The target is an ester cyclase from Halobacteria, or possibly one domain of it. Its site is a face of beta strands, bordered by loops, helical residues and the C-terminal tail.

Target sequence: MATETTEENKQRVLREFEEAWNGSDLSALDDLYAADVRIATVRTGSDDTLVSRDDLKELYSEWDDAFPDATTELHAVVAEDDAVMVWWSIHGTHEGTFRGIEPTGNHIDVEGFSYRRFDDDRIVESKDAASMAALFEQLGVELPV

The starting design is a 63-residue minibinder: SMTKEEFIRESMKNLSSEEALEKIVYYLAEHGDVVELSGGKLPYPNKEGEFELLTQEEFFALQ

Here is the predicted structure of the unmutated complex.
């Protein structure tokens, strides 16, 4: 059931994408995330990792440094109870070192998925998955079989 | 048989957000996609049809 709180959480996640991801304004995370955030693998049964909000900004900035013109397109957004999920694509140009790969100047188009769980009005759990096969191929990296 | 887009949309429509994410990640991995998760781990199918989580270094060391 979509409650007023569920709709507010959806709008908070949409604001994350508009301001932080598309607008490169990392201060937006200060209003959206708890001070400590659980990042977890998609696979259940593994221990979750608790990171600070500053650690998340560092993770975010790795992509922004490598693809400074990056923009994110949203394909679908769903929300229920205290959780929100987004299906997105990121487009940009490879202009900085990424994962040891020196800039190629190539265009990227990479899709991914984000999950955010709220406690009150703050994100307390964050999961992200990116489809890296396309990214590695776009950067000219040969994938193992 | 569903396209990838249809599978993703149906999963997001019919499941909770957490269930949909897990199902989509497994689907992509089974169909040859390299999916990187928060924390930089890459799920890779093993011989038994299960998934191992690999570091980037381990992933590129595969033959």

Every structure and effect on binding here is computed rather than measured. Swaps are made in the binder, and each variant is compared with the parent sequence, the best design so far.

## Variant 1

If alanine 20 to isoleucine and tyrosine 26 to glutamine were made, would you expect a stronger or weaker binder?

Prediction: Much weaker. In the parent sequence, Ala20 on the second helix grazes target Met85, and Tyr26 hydrogen-bonds to target Arg43. The variant cannot be placed reliably on the target, so crowding by isoleucine is only a guess.

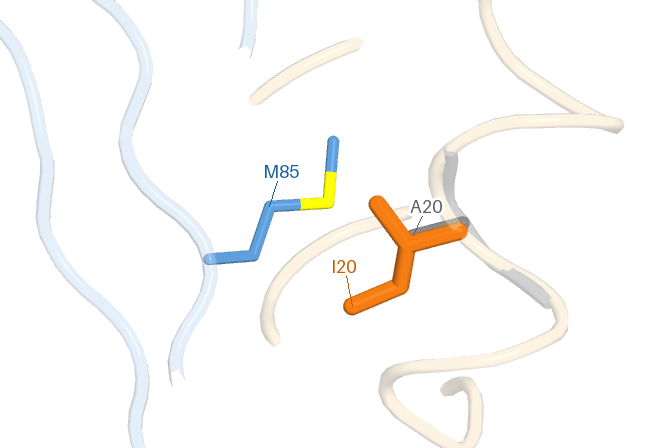
Alanine 20 to isoleucine beside target Met85, with the old side chain gray, the new one orange and target residues blue. In every panel, a dashed line is a polar contact in that particular model; only those that persist from model to model count as bonds in the text.

## Variant 2

Does the variant with isoleucine 8 to tryptophan and glutamate 36 to methionine gain or lose affinity?

Prediction: It loses a great deal. Ile8 rests against target Trp87 and Phe113, while Glu36 forms a salt bridge with target Arg99. No dependable complex emerges. Tryptophan may be too bulky, but the swaps cannot be separated.

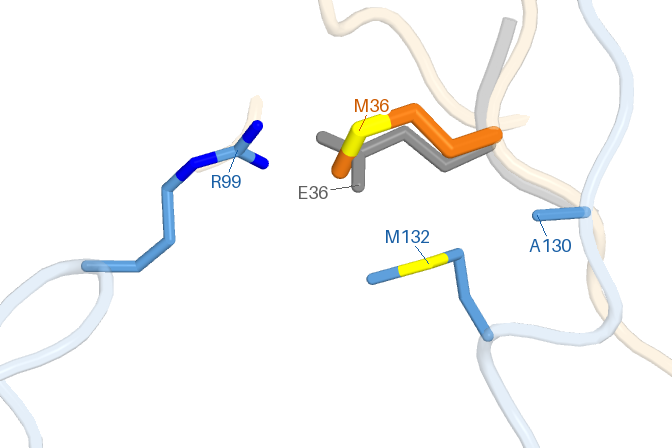
Glutamate 36 to methionine, with target Arg99, Ala130 and Met132.

## Variant 3

Would serine 17 to isoleucine and alanine 20 to arginine tighten or loosen the grip on the target?

Prediction: Loosen it greatly. Ser17 hydrogen-bonds to target Glu80, which isoleucine's side chain cannot do, and arginine may sit poorly beside nonpolar target Met85. Both reasons are tentative, since the variant's placement is uncertain.

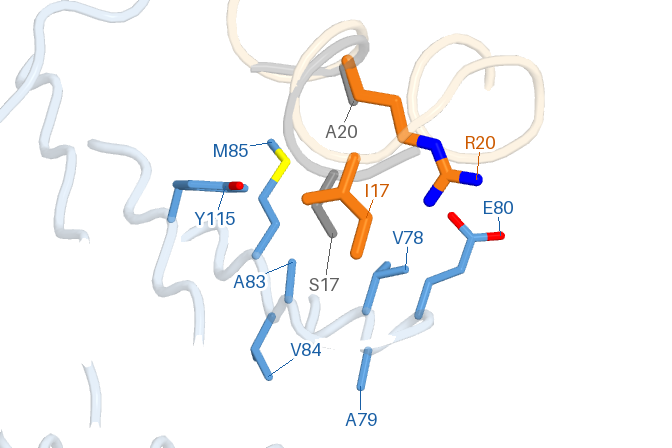
Serine 17 to isoleucine and alanine 20 to arginine, near target Glu80, Met85 and Tyr115.

## Variant 4

With isoleucine 8 to leucine and phenylalanine 59 to arginine, is the binder stronger or weaker?

Prediction: Much weaker. Leucine changes the branching of a side chain that meets target Trp87 and Phe113, and arginine replaces a ring lying on target Pro144. Either could spoil nonpolar packing, but there is no trustworthy structure to check.

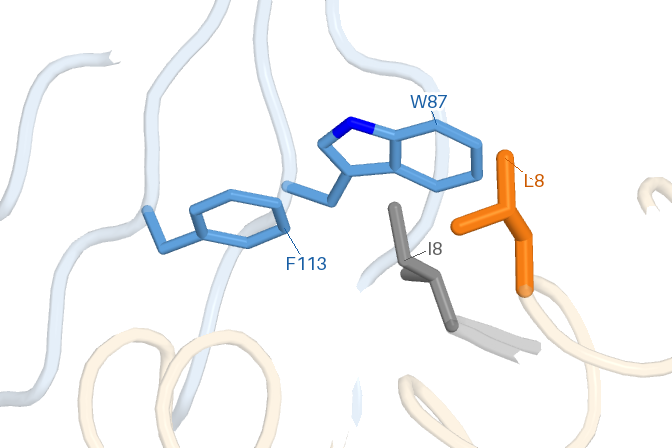
Isoleucine 8 to leucine, overlaid on the parent's pose, with target Trp87 and Phe113.

## Variant 5

Is affinity gained or lost with leucine 21 to phenylalanine and proline 45 to methionine?

Prediction: It is gained, and both swaps enter the parent sequence. Like leucine, Phe21 touches target Met85, Phe113 and Lys127. It gives up target Val42 but reaches target Ser114, Tyr115, Asp128 and Ala129, so the broad ring plausibly covers the strands better. Position 45 makes no lasting contact before or after, though a contribution cannot be excluded.

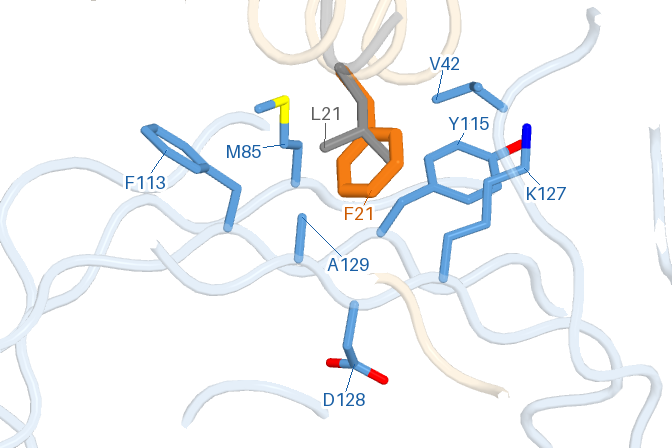
Leucine 21 to phenylalanine among target Met85, Phe113, Tyr115 and Lys127.

## Variant 6

Would serine 17 to histidine and tyrosine 44 to phenylalanine tighten or loosen the grip?

Prediction: Loosen it greatly. His17 adds packing against target Glu80 and Asp81, while position 44 loses target Val145. The binder's first helix also rearranges its contacts, with Glu5 and Arg9 leaving target Trp87, which suggests that the binder sits differently.

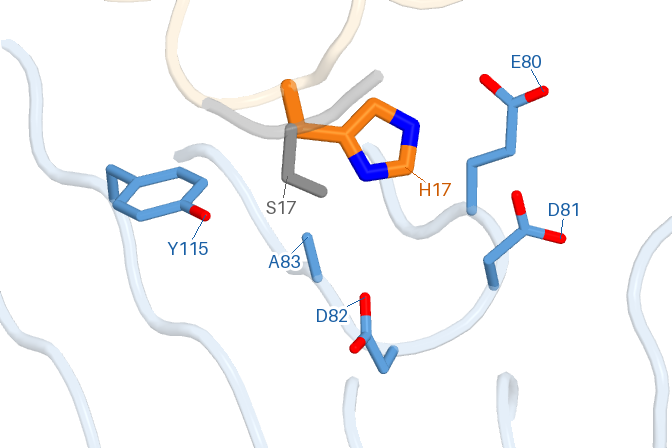
Serine 17 to histidine, with the old binder overlaid on the new pose, near target Glu80, Asp81 and Tyr115.

## Variant 7

If serine 11 to threonine accompanies tyrosine 44 to phenylalanine, is the result stronger or weaker?

Prediction: Neither; it is comparable, and the parent sequence stays. Position 11 has no persistent contact, and Phe44 touches target Val145 as tyrosine does. The hydroxyl seems dispensable, casting suspicion on His17 in variant 6.

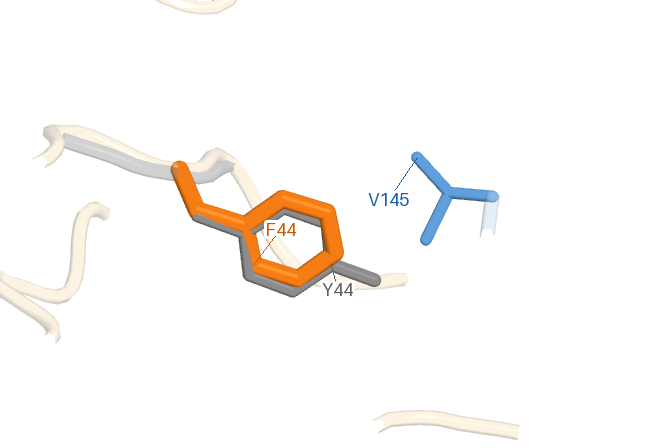
Tyrosine 44 to phenylalanine beside target Val145.

## Variant 8

Does methionine 12 to tyrosine with serine 38 to arginine gain or lose affinity?

Prediction: It loses heavily. Flexible Met12 nestles among target Ala76, Val78, Met85 and Trp87, while little Ser38 hydrogen-bonds to the backbone of target Ala40 and Asp128. Larger residues may not fit either place, though the variant yields no reliable arrangement to confirm this.

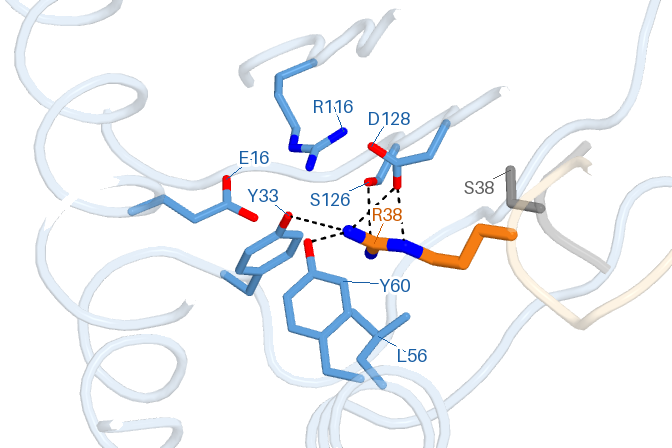
Serine 38 to arginine, with target Tyr33, Tyr60, Arg116 and Asp128.

## Variant 9

Would proline 43 to leucine and tyrosine 44 to phenylalanine tighten or loosen the hold?

Prediction: Tighten it greatly, and both swaps join the parent sequence. Position 43 has no stable target contact either way, and Phe44 keeps target Val145. Elsewhere, Asp33 regains a hydrogen bond to target Ala133 as Val34 loses one, and Phe59 reaches target Leu143.

These contacts do not readily explain so large a gain. Since Phe44 brings no evident benefit in variant 7, removing proline may help the binder's second strand: proline restricts the backbone and lacks an amide hydrogen. The swaps could also act together.

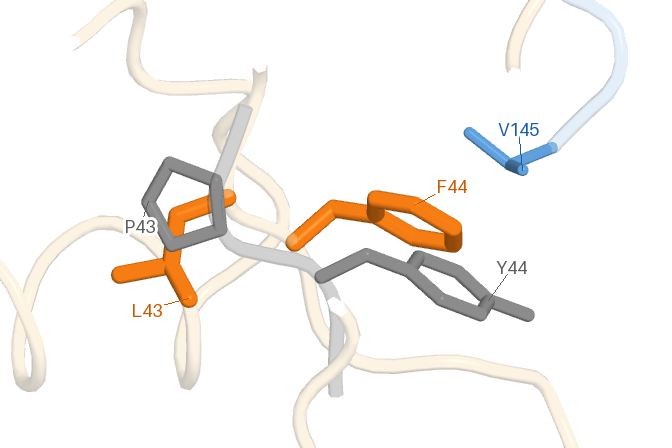
Proline 43 to leucine and tyrosine 44 to phenylalanine, with target Val145.

## Variant 10

Do glutamate 18 to tyrosine and phenylalanine 59 to tyrosine make a stronger or weaker binder?

Prediction: Much weaker. Glu18 pairs with target Lys127 and leans on target Tyr115, whereas Tyr18 meets target Thr44 instead. Neighbouring Ser17 loses its hydrogen bonds to target Glu80. Tyr59 keeps target Pro144 but loses target Leu143 and Val145, so either region could be responsible.

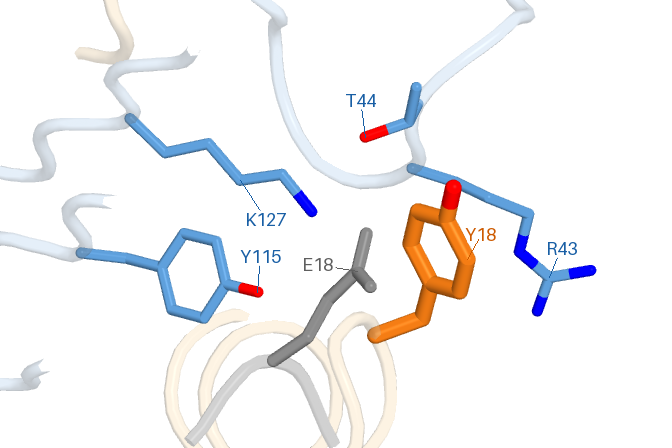
Glutamate 18 to tyrosine, with target Thr44, Tyr115 and Lys127.

## Variant 11

Does the binder gain or lose affinity with phenylalanine 21 to alanine and aspartate 33 to leucine?

Prediction: It loses a great deal. Of the ring's broad footprint, Ala21 retains only target Met85, probably leaving a gap. Leu33 cannot reproduce aspartate's hydrogen bonds to target Ser131 and the backbone of target Ala133. Both losses may matter.

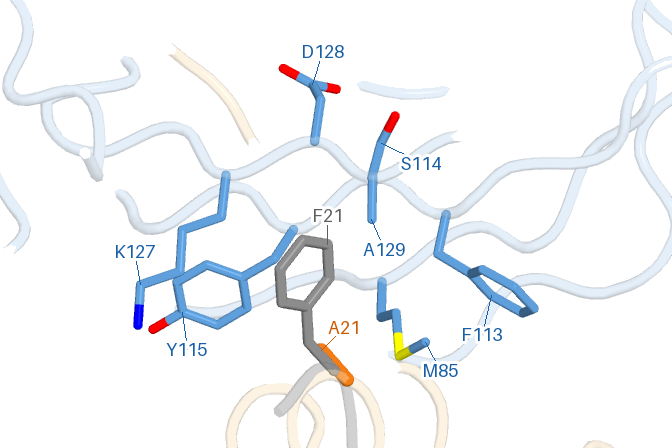
Phenylalanine 21 to alanine among target Met85, Phe113, Tyr115 and Lys127.

## Variant 12

Would aspartate 33 to leucine and glutamate 36 to tyrosine tighten or loosen the grip?

Prediction: Loosen it. Leu33 again forfeits aspartate's hydrogen bonds, while Tyr36 replaces the salt bridge to target Arg99 with a hydrogen bond and packing. The drop is milder than in variant 11, consistent with an extra cost there from removing Phe21.

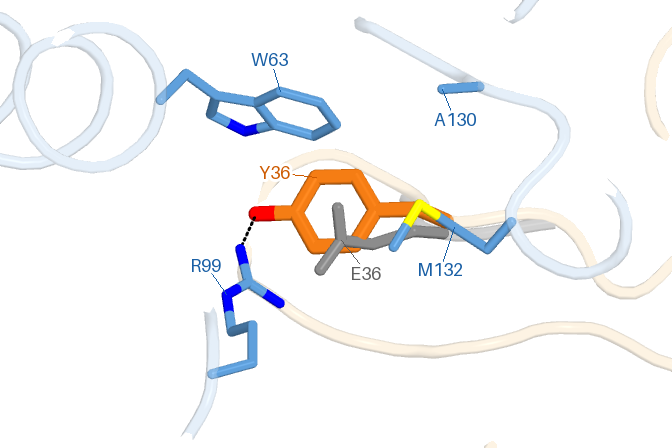
Glutamate 36 to tyrosine, with target Trp63, Arg99 and Met132.

## Variant 13

After isoleucine 8 to valine and valine 35 to arginine, is binding stronger or weaker?

Prediction: Weaker. Val8 still meets target Trp87 and Phe113. Where Val35 simply touches target Ala129, Arg35 packs more widely and forms a salt bridge with target Glu111, but Asp33 loses its bond to target Ala133. Partly burying a charge, or shortening Ile8, may outweigh the new contacts.

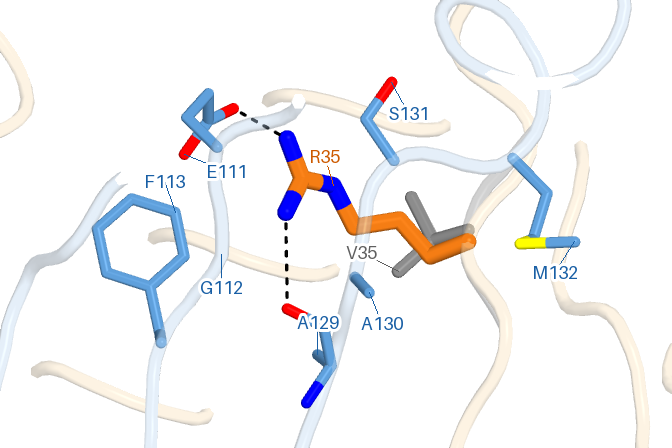
Valine 35 to arginine, with target Glu111, Phe113 and Ala129.

## Variant 14

Is affinity gained or lost with glutamate 36 to glutamine and leucine 37 to serine?

Prediction: Much is lost. Gln36 reduces the salt bridge with target Arg99 to a hydrogen bond. Ser37 bonds to target Thr41 but abandons leucine's packing on target Val42 and Ala129, and Ser38 loses a bond to target Asp128. Leucine's nonpolar bulk may help seat this strand.

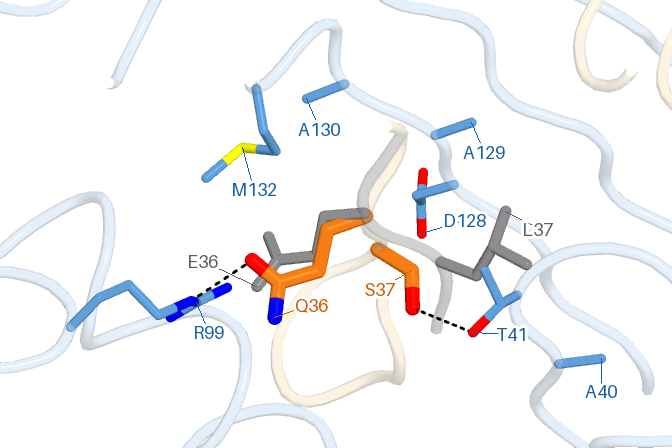
Glutamate 36 to glutamine and leucine 37 to serine, with target Thr41, Arg99 and Ala129.

## Variant 15

Would serine 17 to proline and glutamate 22 to aspartate tighten or loosen the hold?

Prediction: Neither, likely, so neither is kept. Pro17 trades hydrogen bonds to target Glu80 for packing around that residue. Asp22 keeps target Val42 and adds a salt bridge to target Lys127, perhaps compensating. Compact proline often suits the start of a helix and may fit better than isoleucine or histidine.

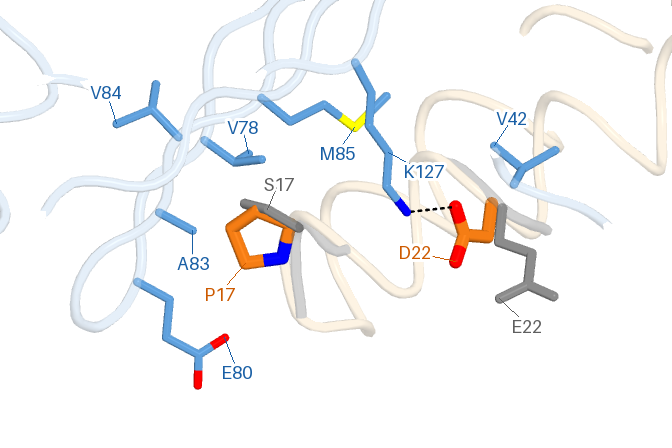
Serine 17 to proline and glutamate 22 to aspartate, with target Val42, Glu80 and Lys127.

## Variant 16

Would you call the result of arginine 9 to tryptophan and tyrosine 26 to glutamate stronger or weaker?

Prediction: Neither; the parent sequence stands. Trp9 keeps target Trp87 and adds target Ala76, while Glu26 turns a hydrogen bond with target Arg43 into a salt bridge. Such bridges often add little, because water competes for the charges.

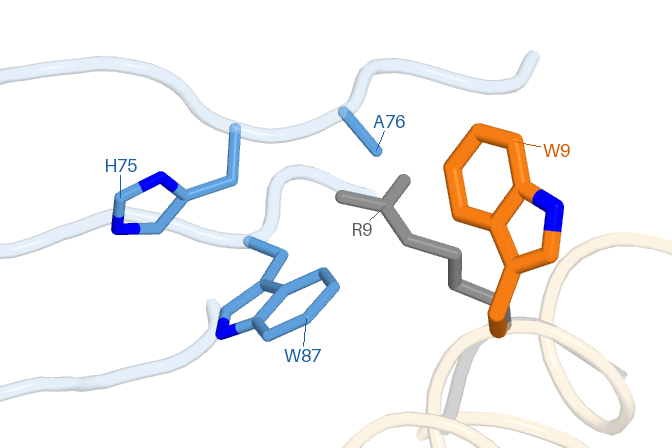
Arginine 9 to tryptophan, with target His75, Ala76 and Trp87.

## Variant 17

Does glutamate 36 to leucine with glutamine 56 to tryptophan gain or lose affinity?

Prediction: Neither; affinity is about unchanged, and the swaps are dropped. Leu36 loses the salt bridge to target Arg99 but preserves backbone pairing with target Ala130. Trp56 loses glutamine's bond to that arginine's backbone and spreads onto target Met132 and Phe136. Added packing may offset the polar losses.

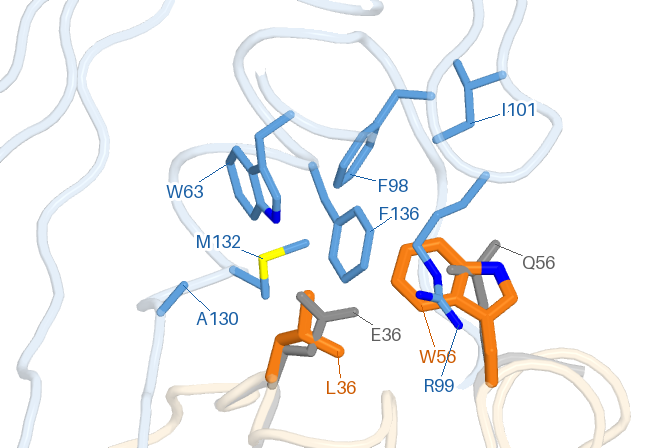
Glutamate 36 to leucine and glutamine 56 to tryptophan, with target Arg99, Met132 and Phe136.

## Variant 18

Would tyrosine 26 to phenylalanine and glutamine 56 to glutamate tighten or loosen the grip?

Prediction: Neither, likely; the parent sequence stays. Phe26 retains target Val42 but lacks the hydroxyl that bonds to target Arg43. Glu56 replaces glutamine's contacts with target Arg99 by a salt bridge. The effects may cancel, or both may be small.

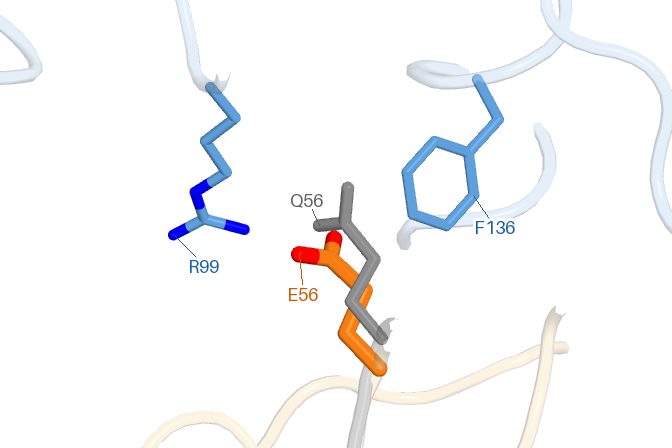
Glutamine 56 to glutamate, with target Arg99 and Phe136.

## Variant 19

If glutamate 36 to leucine and phenylalanine 51 to tyrosine were made, would binding be stronger or weaker?

Prediction: Neither; it is comparable, and the swaps are not kept. Position 51 has no regular target contact. Leu36 lies against target Arg99 and Met132 with its backbone pairing intact, again suggesting that the salt bridge is dispensable.

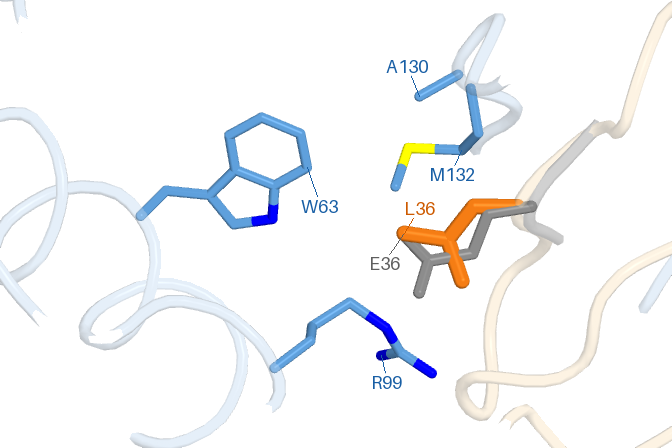
Glutamate 36 to leucine, with target Arg99, Ala130 and Met132.

## What the target wants

The best design is variant 9, predicted to bind far better than the start. It carries leucine 21 to phenylalanine, proline 43 to leucine, tyrosine 44 to phenylalanine and proline 45 to methionine.

Final sequence: SMTKEEFIRESMKNLSSEEAFEKIVYYLAEHGDVVELSGGKLLFMNKEGEFELLTQEEFFALQ

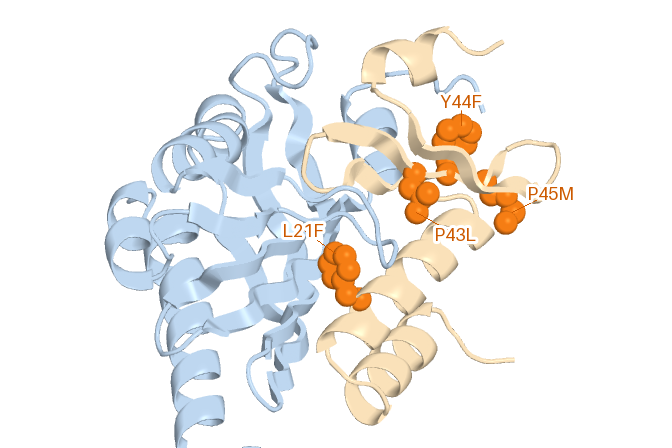
The final complex, with the target pale blue, the binder pale orange and side chains that differ from the start as orange spheres.

The predictions favor nonpolar coverage of the target's strands: an aromatic ring at binder position 21, supported by Ile8, Met12 and Leu37. Binder Phe44, Phe59 and Phe60 cover the target's nonpolar tail. Backbone hydrogen bonds from binder positions 34, 36 and 38 align the chains, while Asp33 bonds to target Ser131 and Glu18 pairs with target Lys127. Both improvements also remove a proline from the binder's second strand.

Binder positions 9, 22, 26, 36 and 56 accept some substitutions without predicted gain. The predictions disfavor variants that put bulky residues at 17, 20 or 38, reshape 8 or 12, shrink 21 or 37, remove the acid at 18 or 33, or make 35 or 59 more polar. Because the swaps come in pairs, each of these single-position preferences remains an inference.